A lysine sits on a helix of this target, an ArpU-family phage transcriptional regulator from Bacillota, placing a positive charge between a hydrophobic patch and an extended loop. A 92-residue minibinder lays its second helix on the patch and pairs its first strand with the loop.

Target sequence: MDYMELFEPVDEVQTARNVRNFFNKDLDKLLRMANEVPSFLRSPVIDDMPKSPSFKNGSEEILVNHFESKSYIAKNILIGVSKALNNCRLIHKQILIAKYLDDMYDWQIMQRLNYEKTRYAELKVNALNEFADRLEVQPDCPNLHVYIKKNGNQTEN

Starting binder: DNFDKVRARLIPERDGGNTTATVTFEPRAPEYVQIARNSAEKVEKRVKEKFPDLSVSLSREGGKAIVKIIGPIDGLILLSIVEIIEDVLSEN

Backbone model:
């Protein structure tokens, strides 16, 4: 108990909701901006990616109103998404790819993986939360976590 | 629009957990200095409104107007900043 208080607790349900929104709303826009197809995300990180994910070298400038500038930013996010996805546990990766890249319905995924509804729902929430964990450490990628706010247990009475 | 009057550049520099995104509005001619300044003010306000957790400040260097944005800036935030700049420069 005491040692676990060193880590900020995560609202897993709301985190899963943020991750679903990212996949459903942001990912398709990023793919279009980067001129990439969903299969780009299935592959392991490509060895010969030409760019460090860091902007630290100072030579990287973004010229506004250039098509390639937004494409470049979107591509860097997608590289991080691919790494996050591929670094997930196998069962979590399988669920996320089937659901969000292959557009399978939950009942089809359950049937393919041979899980009943309750177990699948638990795995899906866990998969979405692992993805948030893996994505957070990627350069250029957002932190999708929602943290639990301490409710009213302050010493005000 | 103001794209032919002001050149906008965005340079993100990452240092540990924070990024400094420096937006520079360079007027193409002396008569456009005030347009560059107005554009920077609009961008600063809109970035503060959309991302209240980021530190945003204005400065000037010669005829250039500079917006400095500091915080945990990811690629989605960078895209949003670029879109804000484009929107501001698209206004008459």
């Amino acid at each position: 108990m005491d040692y676990m208080e060193l880590f900020e607790p995560v609202d897993e349900v709301q985190t899963a909701r943020n991750v679903r929104n990212f996949f459903n709303k942001d990912l398709d826009k990023l793919l279009r901006m980067a001129n990439e197809v969903p299969s780009f995300l299935r592959s392991p990180v490509i060895d010969d990616m030409p760019k460090s994910p860091s902007f630290k070298n100072g030579s990287e400038e973004i010229l506004v109103n250039h098509f390639e500038s937004k494409s470049y930013i979107a591509k860097n996010i997608l590289i991080g998404v691919s790494k996050a996805l591929n670094n997930c546990r196998l069962i979590h990766k399988q669920i996320l790819i089937a659901k969000y890249l292959d557009d399978m319905y939950d009942w089809q995924i359950m049937q393919r993986l041979n899980y009943e509804k309750t177990r699948y729902a638990e795995l899906k929430v866990n998969a979405l939360n692992e993805f948030a964990d893996r994505l957070e450490v990627q350069p250029d990628c957002p932190n999708l976590h929602v943290y639990i706010k301490k409710n009213g247990n302050q010493t005000e009475n | 629009d103001n794209f032919d009057k002001v050149r906008a550049r965005l340079i993100p520099e990452r240092d540990g957990g924070n990024t400094t995104a420096t937006v520079t509005f360079e007027p193409r001619a002396p008569e456009y200095v005030q347009i560059a300044r107005n554009s920077a003010e609009k961008v600063e306000k809109r970035v503060k409104e959309k991302f209240p957790d980021l530190s945003v400040s204005l400065s000037r260097e010669g005829g250039k107007a500079i917006v400095k944005i500091i915080g945990p800036i990811d690629g989605l935030i960078l895209l949003s900043i670029v879109e804000i700049i484009e929107d501001v420069l698209s206004e008459n």

All structures and effects of edits here are computed rather than measured. Each candidate is built on the current lead, initially the starting binder, and only improvements carry forward.

We begin with L76A, where the binder's leucine nestles among target F22, L30, I77 and P142. The variant is one to drop, with far worse predicted binding. It has no reliable placement, probably because alanine leaves that hydrophobic hollow unfilled.

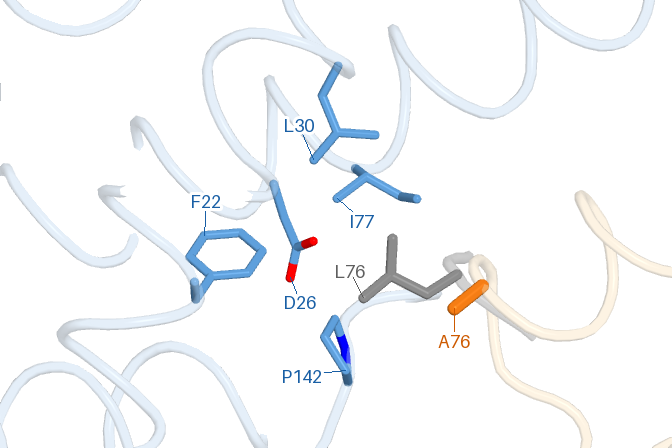
L76A near target F22, L30, I77 and P142, with the old side chain gray, the new one orange and target residues blue. In every panel, a dashed line is a polar contact in that particular model; the description keeps to bonds found in a majority of the models.

D74L+I85T changes a loop aspartate resting on target C141 and P142 and a helix isoleucine touching target V64. The pair is expected to weaken the complex greatly. No dependable pose emerges; the aspartate may cap the binder's helix, and threonine offers less nonpolar surface, but I cannot separate the two effects.

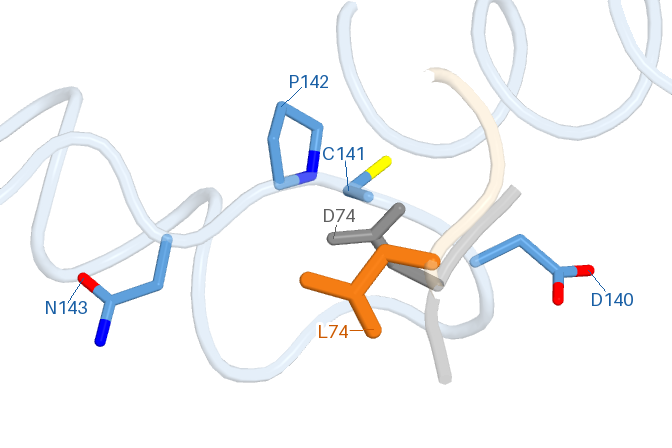
D74L beside target D140, C141, P142 and N143.

R14N+L76F replaces an arginine salt-bridged to target D140 and the leucine in the hollow. Introduce both and you get a decline in predicted binding. The docking becomes uncertain, which could reflect the lost charge pair, a ring that fits poorly, or both.

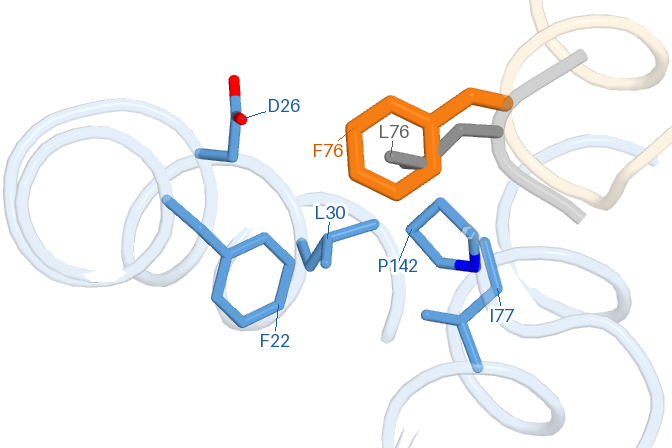
L76F among target F22, L30, I77 and P142.

In L10V+L79F, the first leucine meets target I62 through backbone and side chain, while the second lies against target M33, K70 and I73. The combination appears highly detrimental to modelled binding. With no trustworthy pose, I can only suggest that valine reaches too little or phenylalanine crowds the helices.

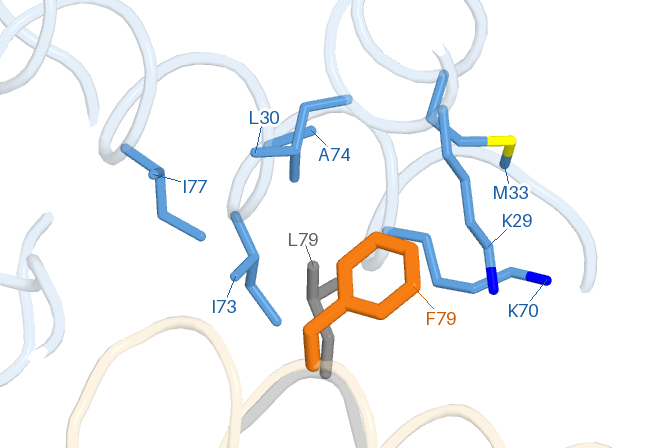
L79F facing target M33, K70 and I73.

E86K reverses the charge of a glutamate that forms a salt bridge with target K70. This variant is set aside, as it is predicted to bind worse. Its placement is unresolved, though repulsion between neighbouring lysines is a reasonable explanation.

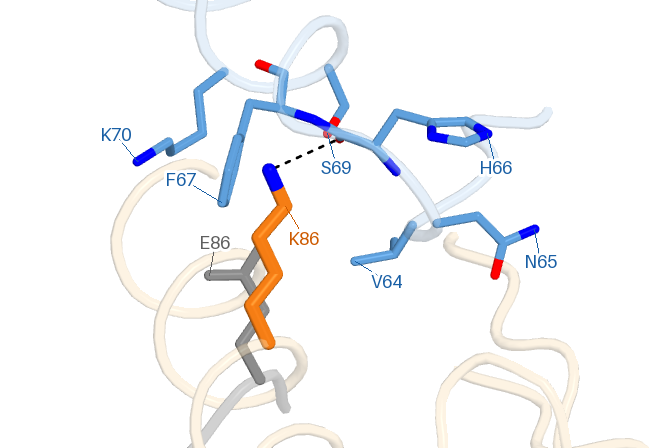
E86K near target V64, N65, H66 and K70.

G75K adds a side chain at the start of the binder's second helix, where glycine makes a backbone hydrogen bond with target D140. The edit is expected to weaken the complex. No clear binding mode remains, perhaps because such a close backbone approach leaves little room for lysine.

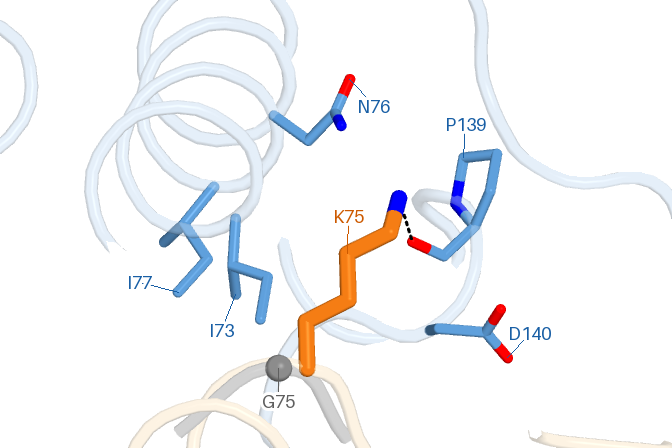
G75K beside target I73, N76, I77 and D140.

E86L exchanges the glutamate paired with target K70 for a nonpolar residue. Make this edit and predicted binding improves, so it becomes the current lead. The leucine lies against target V64, N65, H66 and K70; binder F3 picks up target H66 and binder R7 picks up target L63, while binder V82 eases away from K70. Nonpolar packing here is apparently worth more than the salt bridge.

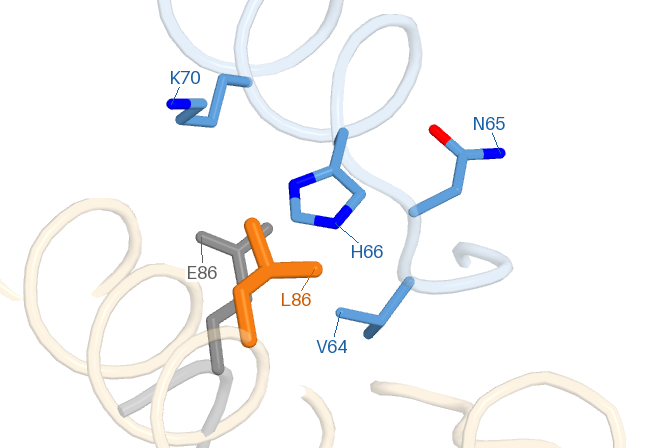
E86L with target V64, N65, H66 and K70.

G75H+V82Y enlarges both the glycine bonded to target D140 and a valine that only grazes target V64, S69, K70 and I73. Together they appear severely damaging to computed binding. The binder finds no convincing position, and either ring might hold its helix away from the target.

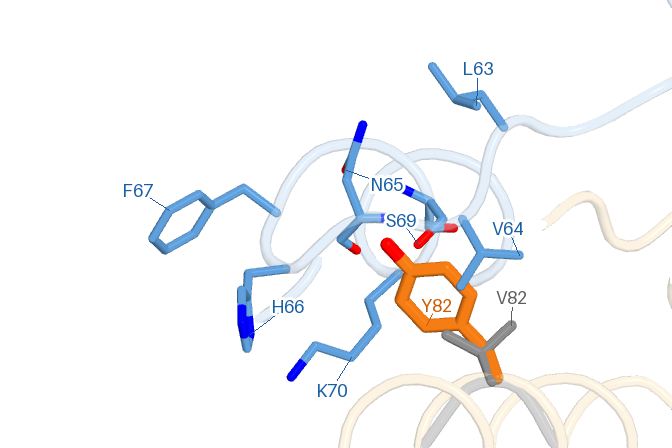
V82Y, laid onto the earlier design's pose, near target V64, S69 and K70.

R7L+L86Q alters the arginine lying on target L63 and the leucine spanning target V64 to H66 and K70. The prediction is roughly no gain and no loss, so the current lead stays. Binder L7 only brushes L63, while Q86 hydrogen-bonds to the backbone of target N65. That bond may make up for lost packing, although the accompanying edit clouds the comparison.

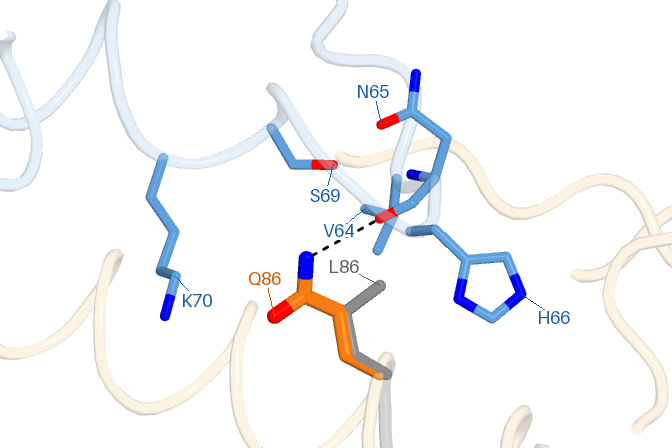
L86Q beside target V64, N65, H66 and K70.

P12L+L86W changes a strand proline touching target I62, along with that same leucine. We should expect a weaker complex from this pair. Binder L12 reaches target F55 and bonds to the E60 backbone, while W86 bonds to the target's V64 backbone and contacts V64, H66 and F67. Binder F3, A8 and R9 each lose a packing contact, so the larger residues may gain their partners by shifting the strand.

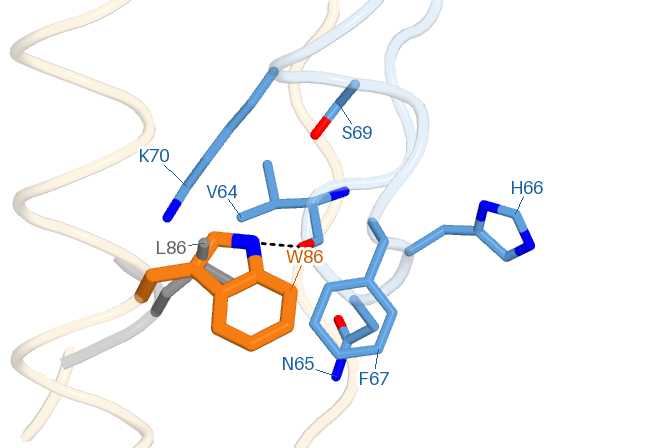
L86W against target V64, H66 and F67.

L10K puts a charge where leucine both leans on target I62 and pairs with its backbone. Introduce it and modelled binding declines. The backbone bond survives, but the side-chain contact goes, and a new salt bridge from binder E83 to target K29 evidently does not compensate. The position seems to prefer a nonpolar residue.

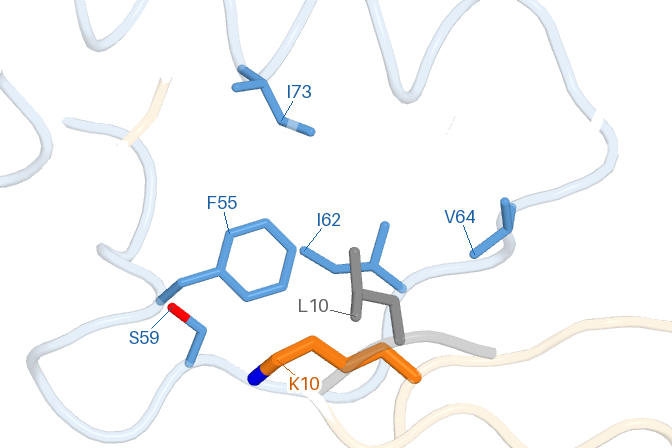
L10K near target F55, I62, V64 and I73.

R7L+L86K again replaces the arginine on target L63 and the leucine beside target V64 and K70. It appears detrimental to predicted binding. Binder K86 still touches V64 but brings its charge close to K70. Since R7L with glutamine at 86 holds level, the lysine accounts for the difference, probably through repulsion.

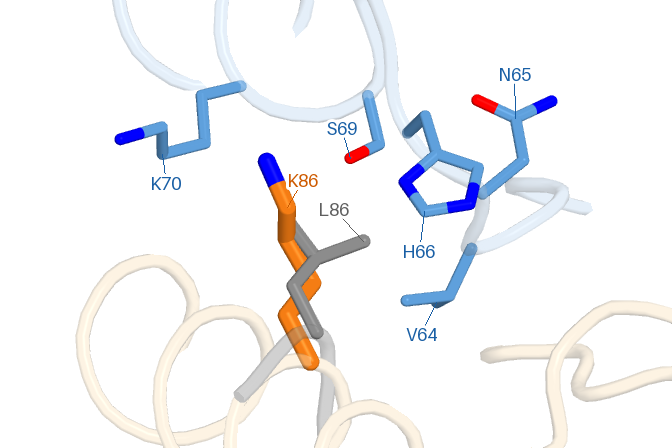
L86K with target V64, H66 and K70.

I11K+N18I changes an isoleucine resting on target E61 and a loop asparagine with no persistent target contact. This variant is a keeper, predicted to bind better, and is now the current lead. Binder K11 still rests on E61 and I18 finds no steady partner, while the salt bridge from binder R9 to E61 and the packing of L10 and P12 against target I62 disappear. These contacts do not explain the gain.

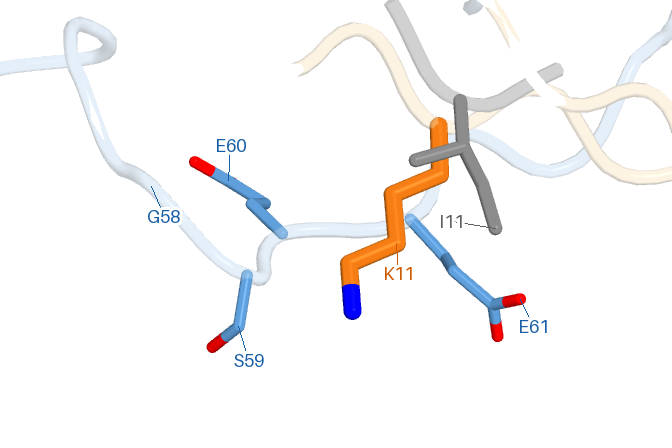
I11K alongside target S59, E60 and E61.

L79R+E83Q replaces the leucine covering target M33, K70 and I73 and a glutamate that skims M33 and K70. The complex is expected to be much weaker. There is no reliable pose; I suspect the arginine, a charge on a hydrophobic patch beside a lysine, but neither edit is tested alone.

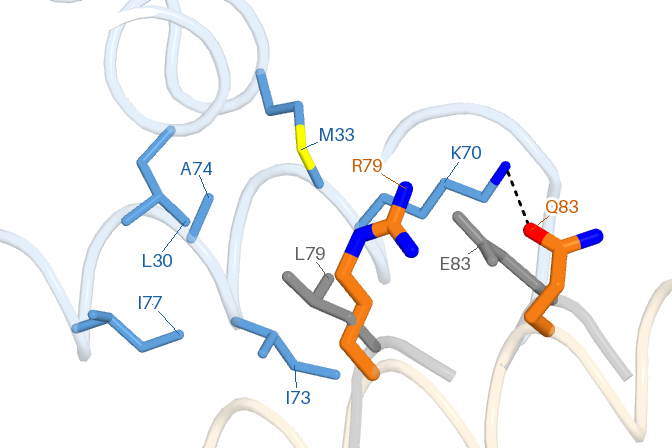
L79R+E83Q facing target M33, K70 and I73.

G63D edits a binder loop glycine that has no lasting contact with the target. Put aspartate there and predicted binding falls sharply. The placement becomes uncertain and the contacts offer no explanation, though glycine may permit a turn that the binder's fold needs.

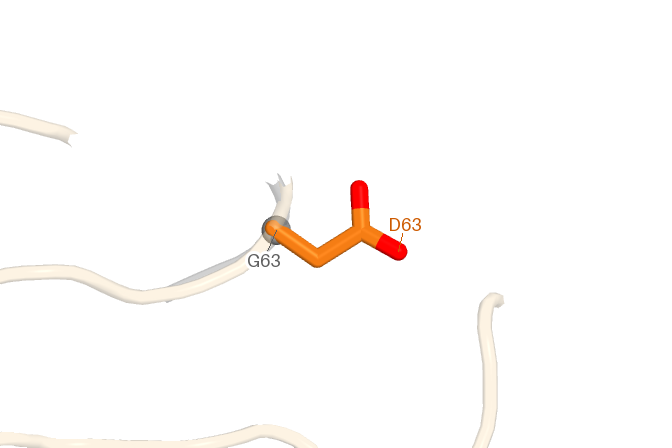
G63D, laid onto the earlier design's pose, with no target residue close enough to draw.

R9K+K11M changes an arginine touching target E61 and L63 and a lysine touching E61. The pair appears beneficial to computed binding and joins the current lead. Binder K9 forms a salt bridge with E61, M11 lies against that glutamate, and L10 and P12 regain target I62, although binder D74 loses target C141. A better-seated strand is the likely reason, with neither edit isolated.

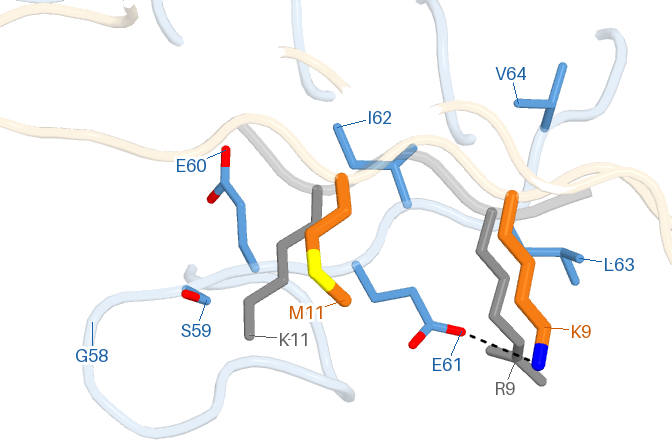
R9K+K11M along target E60, E61, I62 and L63.

M11I swaps the methionine on target E61 back to the original isoleucine. The variant is kept as the current lead, with better predicted binding. Binder I11 retains the E61 contact, and K9 now also reaches target L63. Beta-branched residues favor strands, so isoleucine may steady this edge.

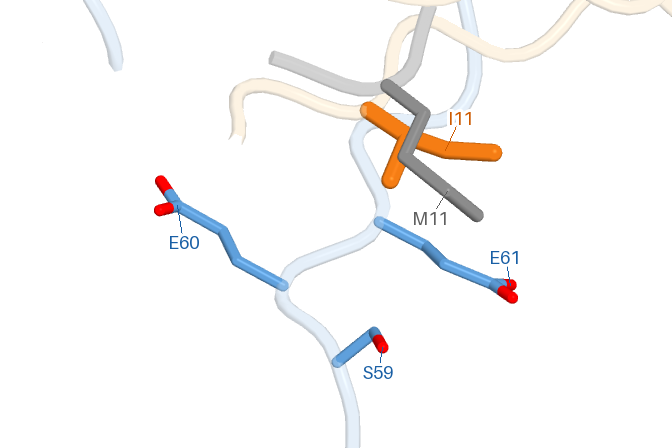
M11I beside target S59, E60 and E61.

A8G removes the methyl group of an alanine that touches target V64 and pairs with its backbone. This is expected to weaken the complex substantially. The hydrogen bond persists, but the packing against V64 goes, binder R7 loses target L63, and binder P12 and R14 lose target E60. Glycine's flexibility probably loosens the whole strand.

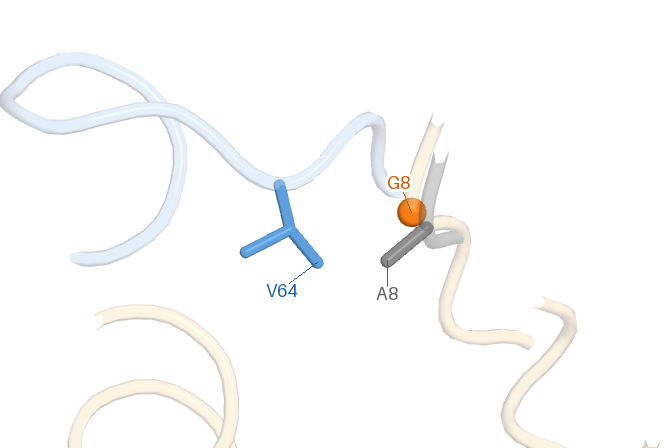
A8G opposite target V64.

The best design overall carries R9K+N18I+E86L and is predicted to bind far better than the start, with a confidently modelled interface.

Final binder: DNFDKVRAKLIPERDGGITTATVTFEPRAPEYVQIARNSAEKVEKRVKEKFPDLSVSLSREGGKAIVKIIGPIDGLILLSIVEIILDVLSEN

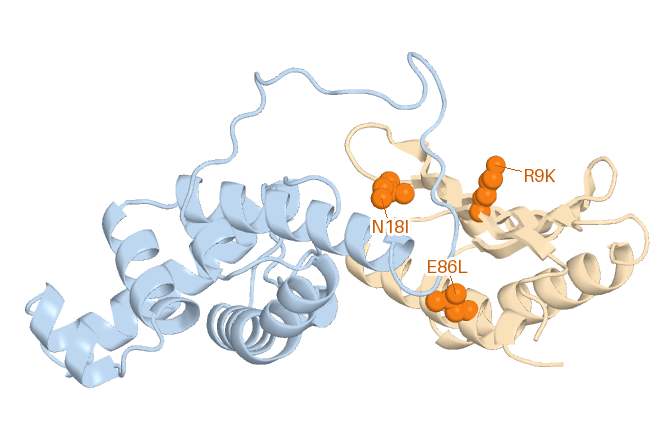
The final complex, with the target pale blue, the binder pale orange and side chains that differ from the start as orange spheres.

The predictions favor a binder with a firm strand along the target's loop. Binder A8 and L10 pair with the backbones of target V64 and I62 and add nonpolar packing, I11 and P12 extend the contact, and positive K9 and R14 meet target E61, E60 and D140. On the helix, they favor leucines at 76 and 79 over target L30, M33, I73 and I77, glycine at 75 beside target D140, and an uncharged residue at 86, either leucine or perhaps glutamine.

They argue against lysine at binder positions 10, 75 and 86, against trimming L76 or A8, and against aspartate at loop position 63. Aromatic replacements along the helix also fare poorly, though each is seen only alongside another edit.